The target is a secreted bacterial protein.

Target sequence: MDAMRTVVLLLATLTCGVSQVQASSPDAWQQLDKTERAACLKTSQLQDVKVLGKQARFDDQVGYDALLLQGRYPQKHMNNRKGLELCLYHRQSGKATVTEWDSVEKR

Starting minibinder: MKTLKFKSEEELEQAIELLKAKGFSTAPLEPQEGYPLILVVLKVDPNKLKVGVYQVNGPEVEIVKADPEIQKAFEEAYKEVLSQ

The two are predicted to dock like this:
């Protein structure tokens, strides 16, 4: 028989220090850099692979970043020789592909 | 093995502008740890992405690997600039 008459306070005024928590683009770019590096490293076919240097960033209409990867060939016959790959990271989809490029092939 | 030898870096830049005019996009990977500058050339085709990768030493460009369309366009731009 006891009906609860709850007063609902609408606190829709989330005026949150909107300006404060919006840490600018520097943090967002650093996070994107980490994410694309991780994706490229996961996609690589080399052992002990790492990203060399900074990415080459294409404009947003193209939407890719290019990363140079360096690691070691996994085949025993290559004597652990270092190899290079070019990784292309599509920023909108988050997909990384490595090229079929044999950039470190020693003719 | 294939090398395009421009007379100057300005001529290379002119050839890159010709590539851009034909719908190709370019971006450099700056030199790192003894590797030269790597020029990446992309074309977003409705059906697939085309890629060209080149090593650049000043005015000299060496092909690493490139889609035939990109390589043809770069060689044509080179010839046009060289004929100036």
């Amino acid at each position: 028989m006891d009906a609860m008459r709850t007063v609902v306070l609408l606190l829709a005024t989330l005026t949150c220090g909107v300006s404060q928590v919006q840490a600018s683009s520097p943090d967002a770019w650093q996070q994107l850099d980490k994410t694309e590096r991780a994706a490229c490293l996961k996609t690589s076919q080399l052992q002990d692979v790492k990203v060399l240097g900074k990415q080459a960033r294409f404009d947003d209409q193209v939407g890719y970043d290019a990363l140079l990867l360096q690691g070691r060939y996994p085949q025993k016959h290559m004597n652990n020789r270092k190899g290079l790959e070019l990784c292309l990271y599509h920023r909108q989809s988050g997909k990384a592909t490595v090229t079929e490029w044999d950039s470190v092939e020693k003719r | 093995m294939k090398t395009l030898k421009f007379k100057s870096e300005e001529e290379l830049e002119q050839a890159i502008e010709l590539l851009k005019a034909k719908g190709f996009s370019t971006a450099p990977l700056e030199p790192q740890e003894g590797y030269p500058l790597i020029l990446v050339v992309l074309k977003v085709d409705p059906n697939k992405l085309k890629v060209g990768v080149y090593q650049v030493n000043g005015p000299e460009v060496e092909i690493v690997k490139a889609d035939p369309e990109i390589q043809k366009a770069f060689e044509e731009a080179y010839k046009e600039v060289l004929s100036q």

Every structure and binding effect described here is a computational prediction, not a measurement.

Problem: Would you expect Q32M and L49G to help this binder engage the target?

Solution: No, they should hinder engagement. In a binder loop, M32 touches target L52 and G53 just as the glutamine does. On strand 4, glycine gives up the leucine's contact with target Y64, and binder V51 loses target L88. That lost hydrophobic packing is a plausible cause, though the mutations are not tested separately. The starting sequence remains the working design.

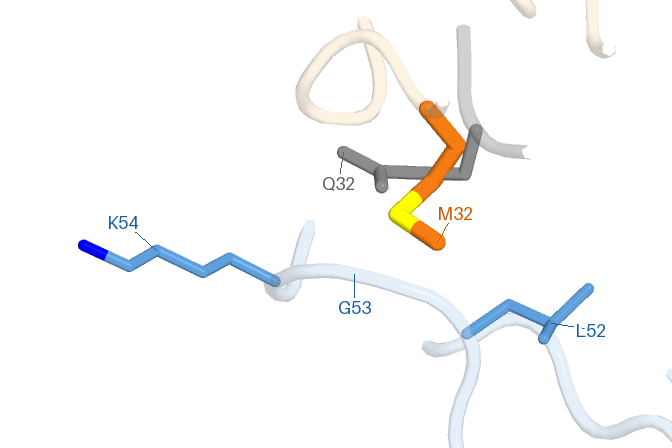
Q32M beside target L52, G53 and K54, with the old side chain gray, the new one orange and target residues blue. Throughout, dashed lines are the polar contacts of just the one model drawn; only those that persist from model to model count as bonds in the text.

Problem: How does the E30D, I38V variant fare against the target, compared with the working design?

Solution: It is predicted to fare better. On strand 3, I38 has no lasting target contact, whereas the smaller valine rests against target W101. In the loop, D30 now grazes target G53 and K54, and its neighbor P31 gains target L52. Shorter side chains may let the surfaces settle together, but either mutation could be responsible. Both enter the working design.

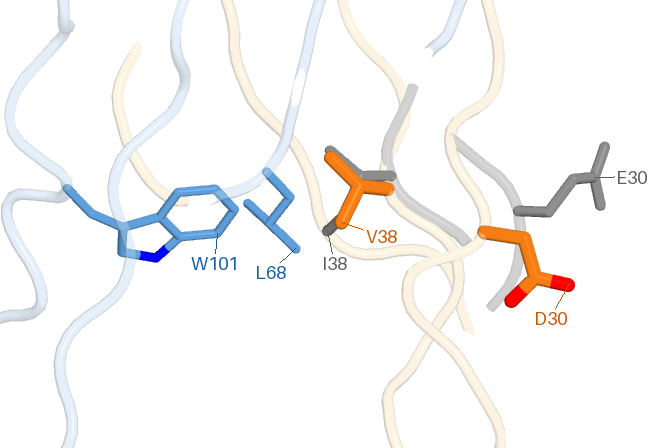
I38V and E30D, with target L68 and W101.

Problem: Rate P31G with L49P as positive, negative, or null for affinity.

Solution: Negative, the prediction says. The binder's P31 ring lies against target L52 and L68, while glycine only brushes L52 and G53 and probably loosens the loop. P49 still reaches target Y64, but proline lacks the backbone NH that strands use for pairing. Either change could hurt, and neither is kept.

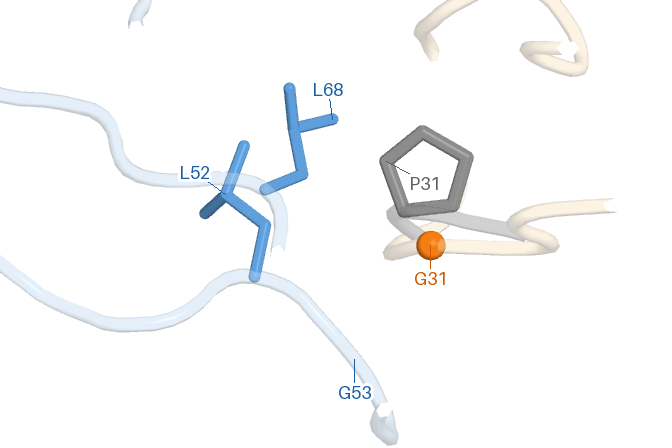
P31G with target L52, G53 and L68.

Problem: What effect do Y35W and L49F have on how well the binder recognizes the target?

Solution: Predicted recognition suffers. In the binder's loop, Y35 hydrogen-bonds to target Q70. Tryptophan keeps target L52 and adds L84, but loses that bond. F49 extends from target Y64 to L88 and T97, while binder P31 loses target L52. The extra aromatic surface may not repay what is lost, and the pair is dropped.

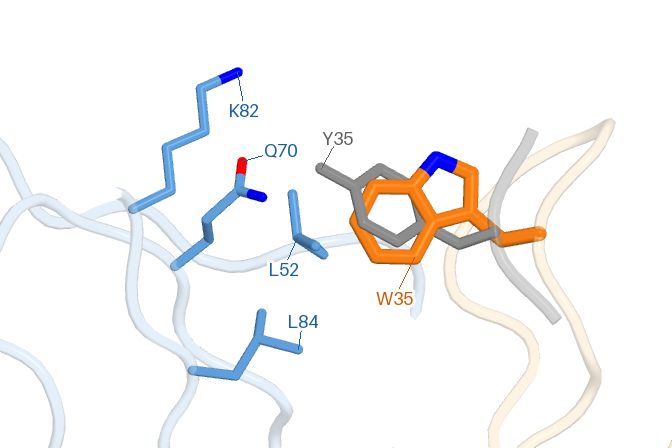
Y35W with target L52, Q70, K82 and L84.

Problem: Evaluate V44L: better binder, worse binder, or equivalent?

Solution: Equivalent, as modelled. On binder strand 3, valine sits against target V62, while leucine makes only glancing contact with target Q61 and V62. The longer side chain seems tolerated but finds nothing more to grip, so V44 stays.

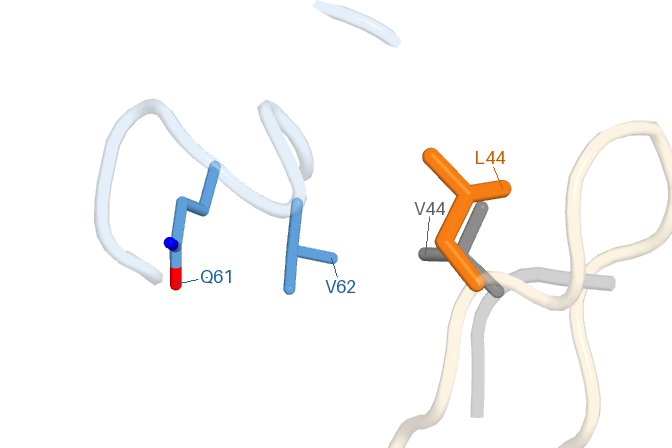
V44L near target Q61 and V62.

Problem: Is L29K deleterious to binding of the target?

Solution: Yes, it is predicted to be strongly deleterious. From binder strand 2, L29 nestles among target A56, A66, L67 and L68. Lysine retains only A56 of these and hydrogen-bonds to the backbone of target L52 and K54 instead. Binder P31 also loses target L52 and L68. The new polar bonds apparently cannot replace a leucine covering a nonpolar patch, so L29 stays.

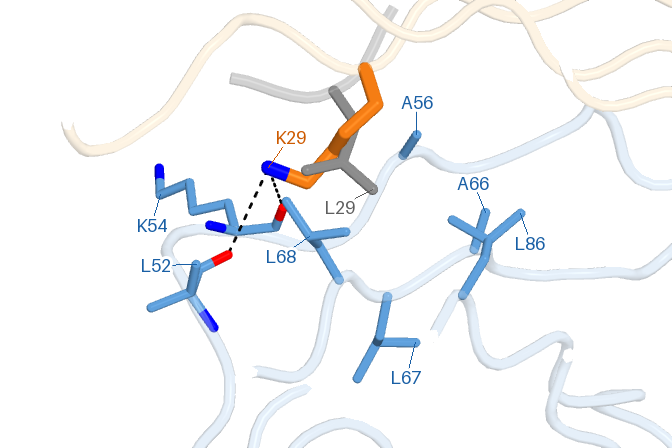
L29K among target L52, K54, A56, A66, L67, L68 and L86.

Problem: Would you expect M1L and L49R to help the binder engage the target?

Solution: No, predicted engagement seems unaffected. Binder position 1 stays clear of the target with either residue. R49 keeps the leucine's contact with target Y64, adds L88 and hydrogen-bonds to T97. Arginine's long stem can stand in for a hydrophobic side chain, which may explain the tolerance, but the added contacts bring no net gain. Neither mutation is adopted.

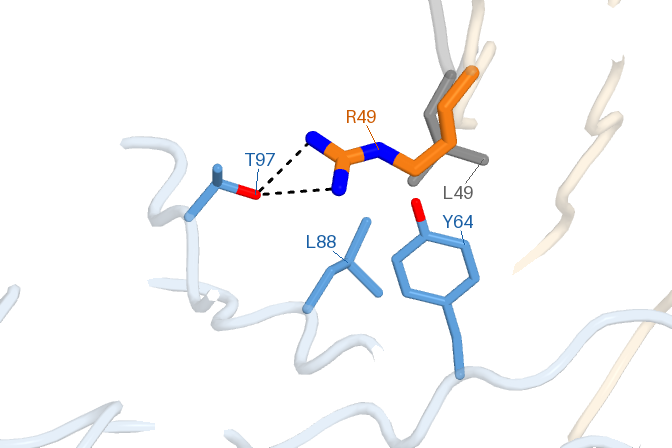
L49R with target Y64, L88 and T97.

Problem: How does the T26V, V51I variant compare with the working design?

Solution: It fares about equally in the prediction. On binder strand 2, threonine and valine both just skim target F58. On strand 4, valine and isoleucine both lean on target L88. These conservative swaps reach no new partners, and the working design is unchanged.

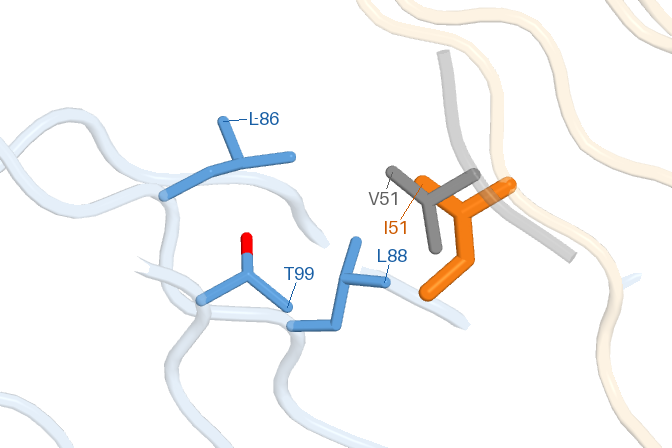
V51I with target L86, L88 and T99.

Problem: Rate S25V with P28V as positive, negative, or null for affinity.

Solution: Most likely negative, going by the prediction. Both lie on binder strand 2. V25 keeps the serine's contact with target F58 and adds V62, while position 28 grazes target A56 before and after. The contacts do not explain the decline. Losing the proline's backbone constraint is one possibility, and both mutations are set aside.

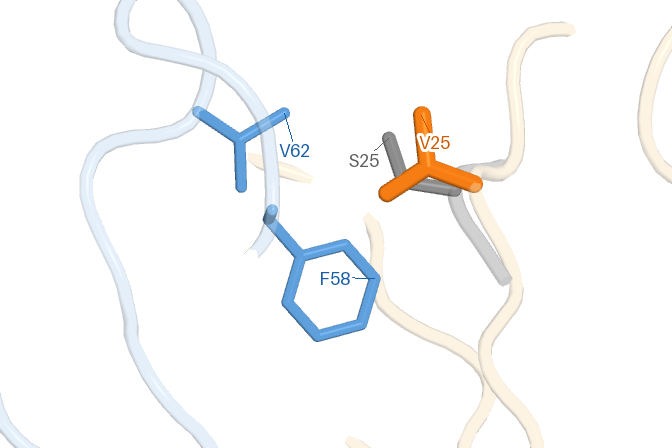
S25V beside target F58 and V62.

Problem: What do L29S and V53A do to recognition of the target?

Solution: Predicted recognition suffers badly. Serine abandons all of L29's partners, target A56, A66, L67 and L68, and on strand 4 alanine loses the valine's hold on target W101. The binder settles in a different position, without P31's contacts or the bond from Y35 to target Q70. Shrinking two hydrophobic anchors probably leaves too little to hold it in place. Neither is kept.

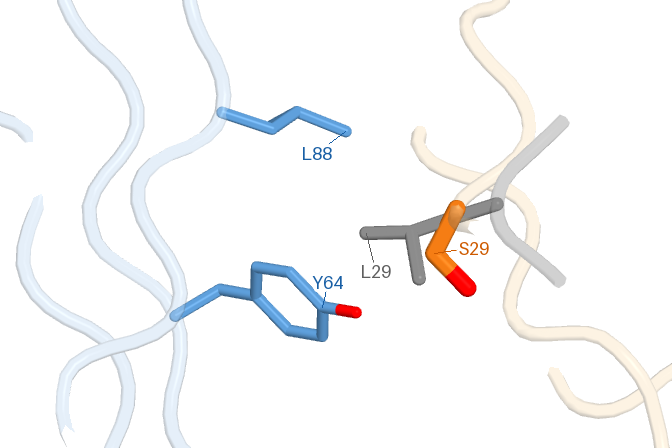
L29S, with the old binder overlaid on the new pose and target Y64 and L88 drawn.

Problem: Evaluate L42Y: better binder, worse binder, or equivalent?

Solution: A much worse binder, by prediction. From strand 3, L42 fits among target F58, Y64 and L88. With tyrosine, the binder cannot be placed reliably on the target, so there are no new contacts to interpret. A rigid ring tipped with a hydroxyl may be too bulky or too polar for this site. L42 stays.

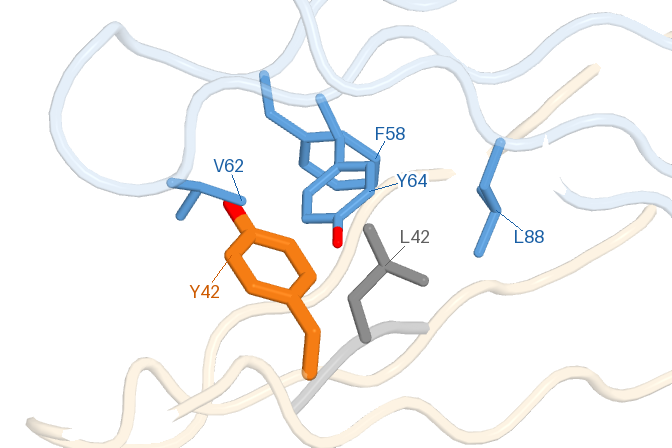
L42Y with target F58, V62, Y64 and L88.

Problem: Is the combination of V53I and E60V deleterious to binding?

Solution: No, it is predicted to be advantageous. On binder strand 4, V53 reaches only target W101, whereas isoleucine, one carbon larger, also reaches L86 and T99. Position 60, on strand 5, makes no lasting target contact either way. Fuller packing at 53 is the natural explanation, although an indirect contribution from E60V cannot be excluded. Both join the working design.

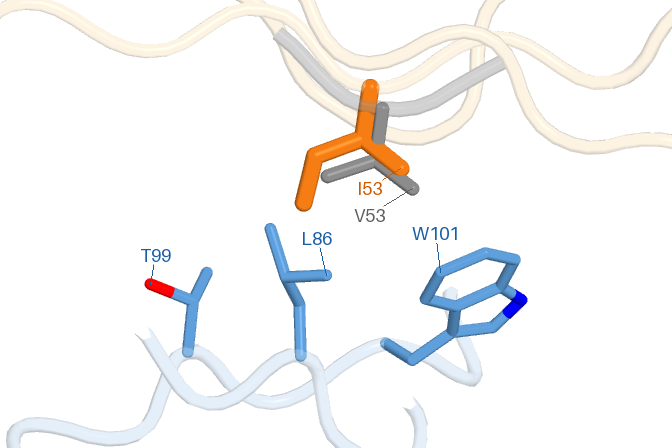
V53I with target L86, T99 and W101.

Problem: Would you expect L37P and V64G to help the binder engage the target?

Solution: No, modelled engagement is about the same. On strand 3, P37 brushes target R107, where leucine has no real contact. On strand 5, glycine trades the valine's packing against target W101 for light touches on W101 and D102. Both mutations could be harmless, or their effects could cancel. The pair is not carried forward.

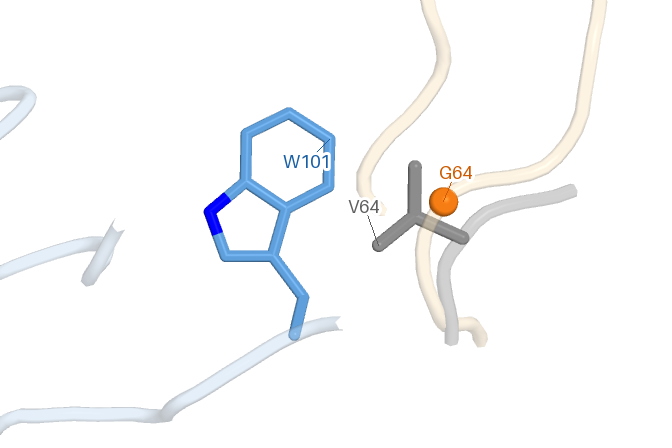
V64G next to target W101.

Problem: How does the L42F variant fare against the target?

Solution: It is predicted to fare far worse. Leucine here touches target F58 and L88. Phenylalanine keeps F58 and picks up V62 and Y64, but loses L88. Its strand neighbors suffer too, as binder V40 loses target F58 and V44 loses V62. Since this ring has no hydroxyl, size and shape look like the trouble with both aromatics. L42 is retained.

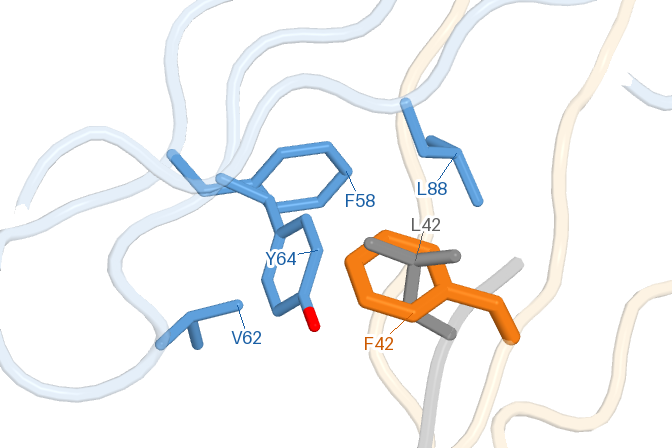
L42F with target F58, V62, Y64 and L88.

Problem: Rate V38R as positive, negative, or null for affinity.

Solution: Negative, most likely, according to the prediction. In this working design, V38 lightly touches target L68 and W101. Arginine leaves W101 and only grazes L68 and L84. A long, charged side chain seems a poor match for these nonpolar neighbors, and valine stays.

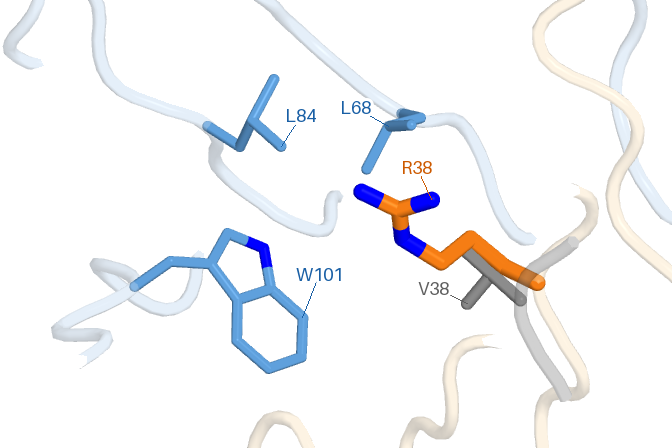
V38R with target L68, L84 and W101.

Problem: How do L42Q and L49F affect recognition of the target?

Solution: Predicted recognition suffers severely. Q42 holds neither of the leucine's partners, target F58 and L88, while F49 keeps target Y64 and adds L88. The binder moves on the target, and its L29 loses target Q55 and A66. A polar amide at a hydrophobic site is the likelier culprit, but L49F is never tested alone and may share the blame. Both are discarded.

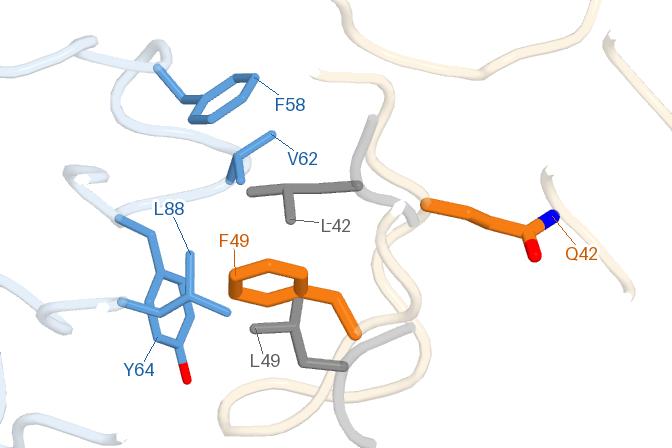
L49F and L42Q with target F58, V62, Y64 and L88.

Problem: Evaluate V64G on its own: better binder, worse binder, or equivalent?

Solution: A better binder, as computed. Glycine again keeps only a faint contact with target W101, so the gains seem to lie elsewhere. Binder G34 forms a backbone-to-backbone hydrogen bond with target K106, Y35 meets target E105, and P36 meets target V104, although P31 loses target L52. Removing the valine may give the target's C-terminal stretch room to settle against this loop. The earlier tie suggests that L37P, right beside the loop, cancels the benefit. V64G enters the working design.

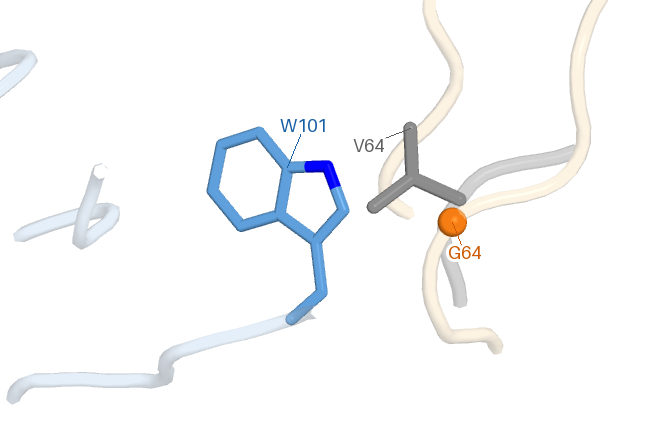
V64G beside target W101.

Problem: Is the combination of T26S and V38E deleterious to binding?

Solution: Yes, the predicted harm is large. S26 skims target F58 much as threonine does. E38 keeps the valine's contact with target W101 but loses L68. The binder is displaced, G34 loses its bond to target K106, and P36 loses target V104 and E105. Charge in a nonpolar spot is the likely cause, consistent with V38R, although T26S is not tested separately. Neither is kept.

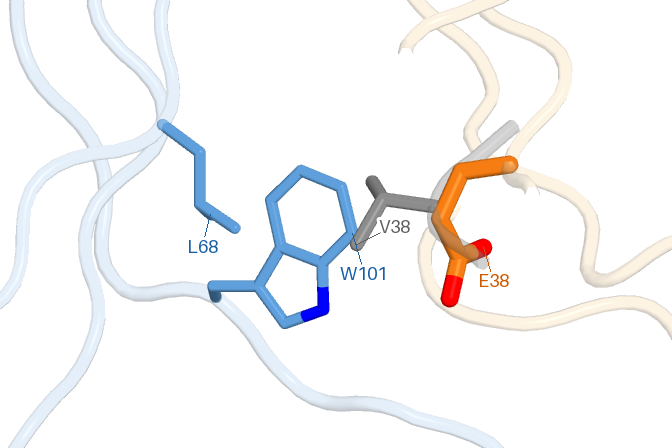
V38E with target L68 and W101.

The best design overall carries E30D, I38V, V53I, E60V and V64G. It is predicted to bind far better than the starting sequence, and its interface is modelled with confidence.

Final sequence: MKTLKFKSEEELEQAIELLKAKGFSTAPLDPQEGYPLVLVVLKVDPNKLKVGIYQVNGPVVEIGKADPEIQKAFEEAYKEVLSQ

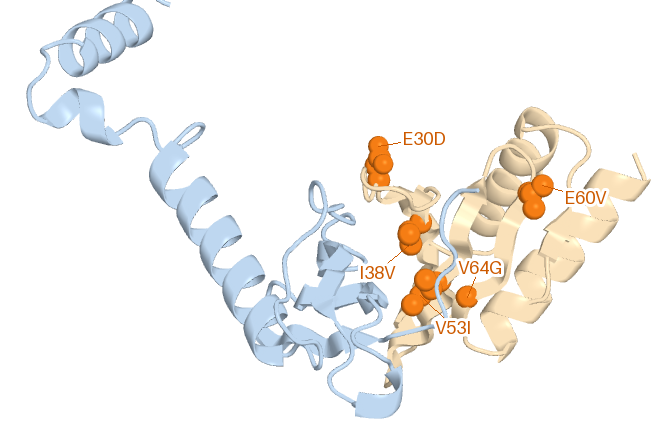
The final complex, with the target pale blue, the binder pale orange and side chains that differ from the start as orange spheres.

For this target, the predictions favor medium-sized aliphatic side chains, presented on strands, that fit its hydrophobic face closely. Binder L29 covers target A56, A66 and L68, while L42 fits against target F58 and L88. Between them, V40 meets target F58 and L86. Around target W101, the favored combination is a compact valine at binder position 38, isoleucine at 53 and glycine at 64.

In the binder's loop, the predictions favor keeping P31 against target L68 and Y35 bonded to target Q70, with G34 and P36 free to meet target V104 to K106. Binder positions 44, 49 and 51 look more forgiving, accepting leucine, arginine and isoleucine respectively without a predicted gain.

They disfavor charge at binder positions 29 and 38 and aromatic rings at 42. With less certainty, since these come from paired mutations, they also argue against small or polar replacements at 29, 42 and 53, and against glycine or proline at 49. Extra contacts alone are a poor guide here, because the fit of each side chain and the room it leaves its neighbors appear to matter more.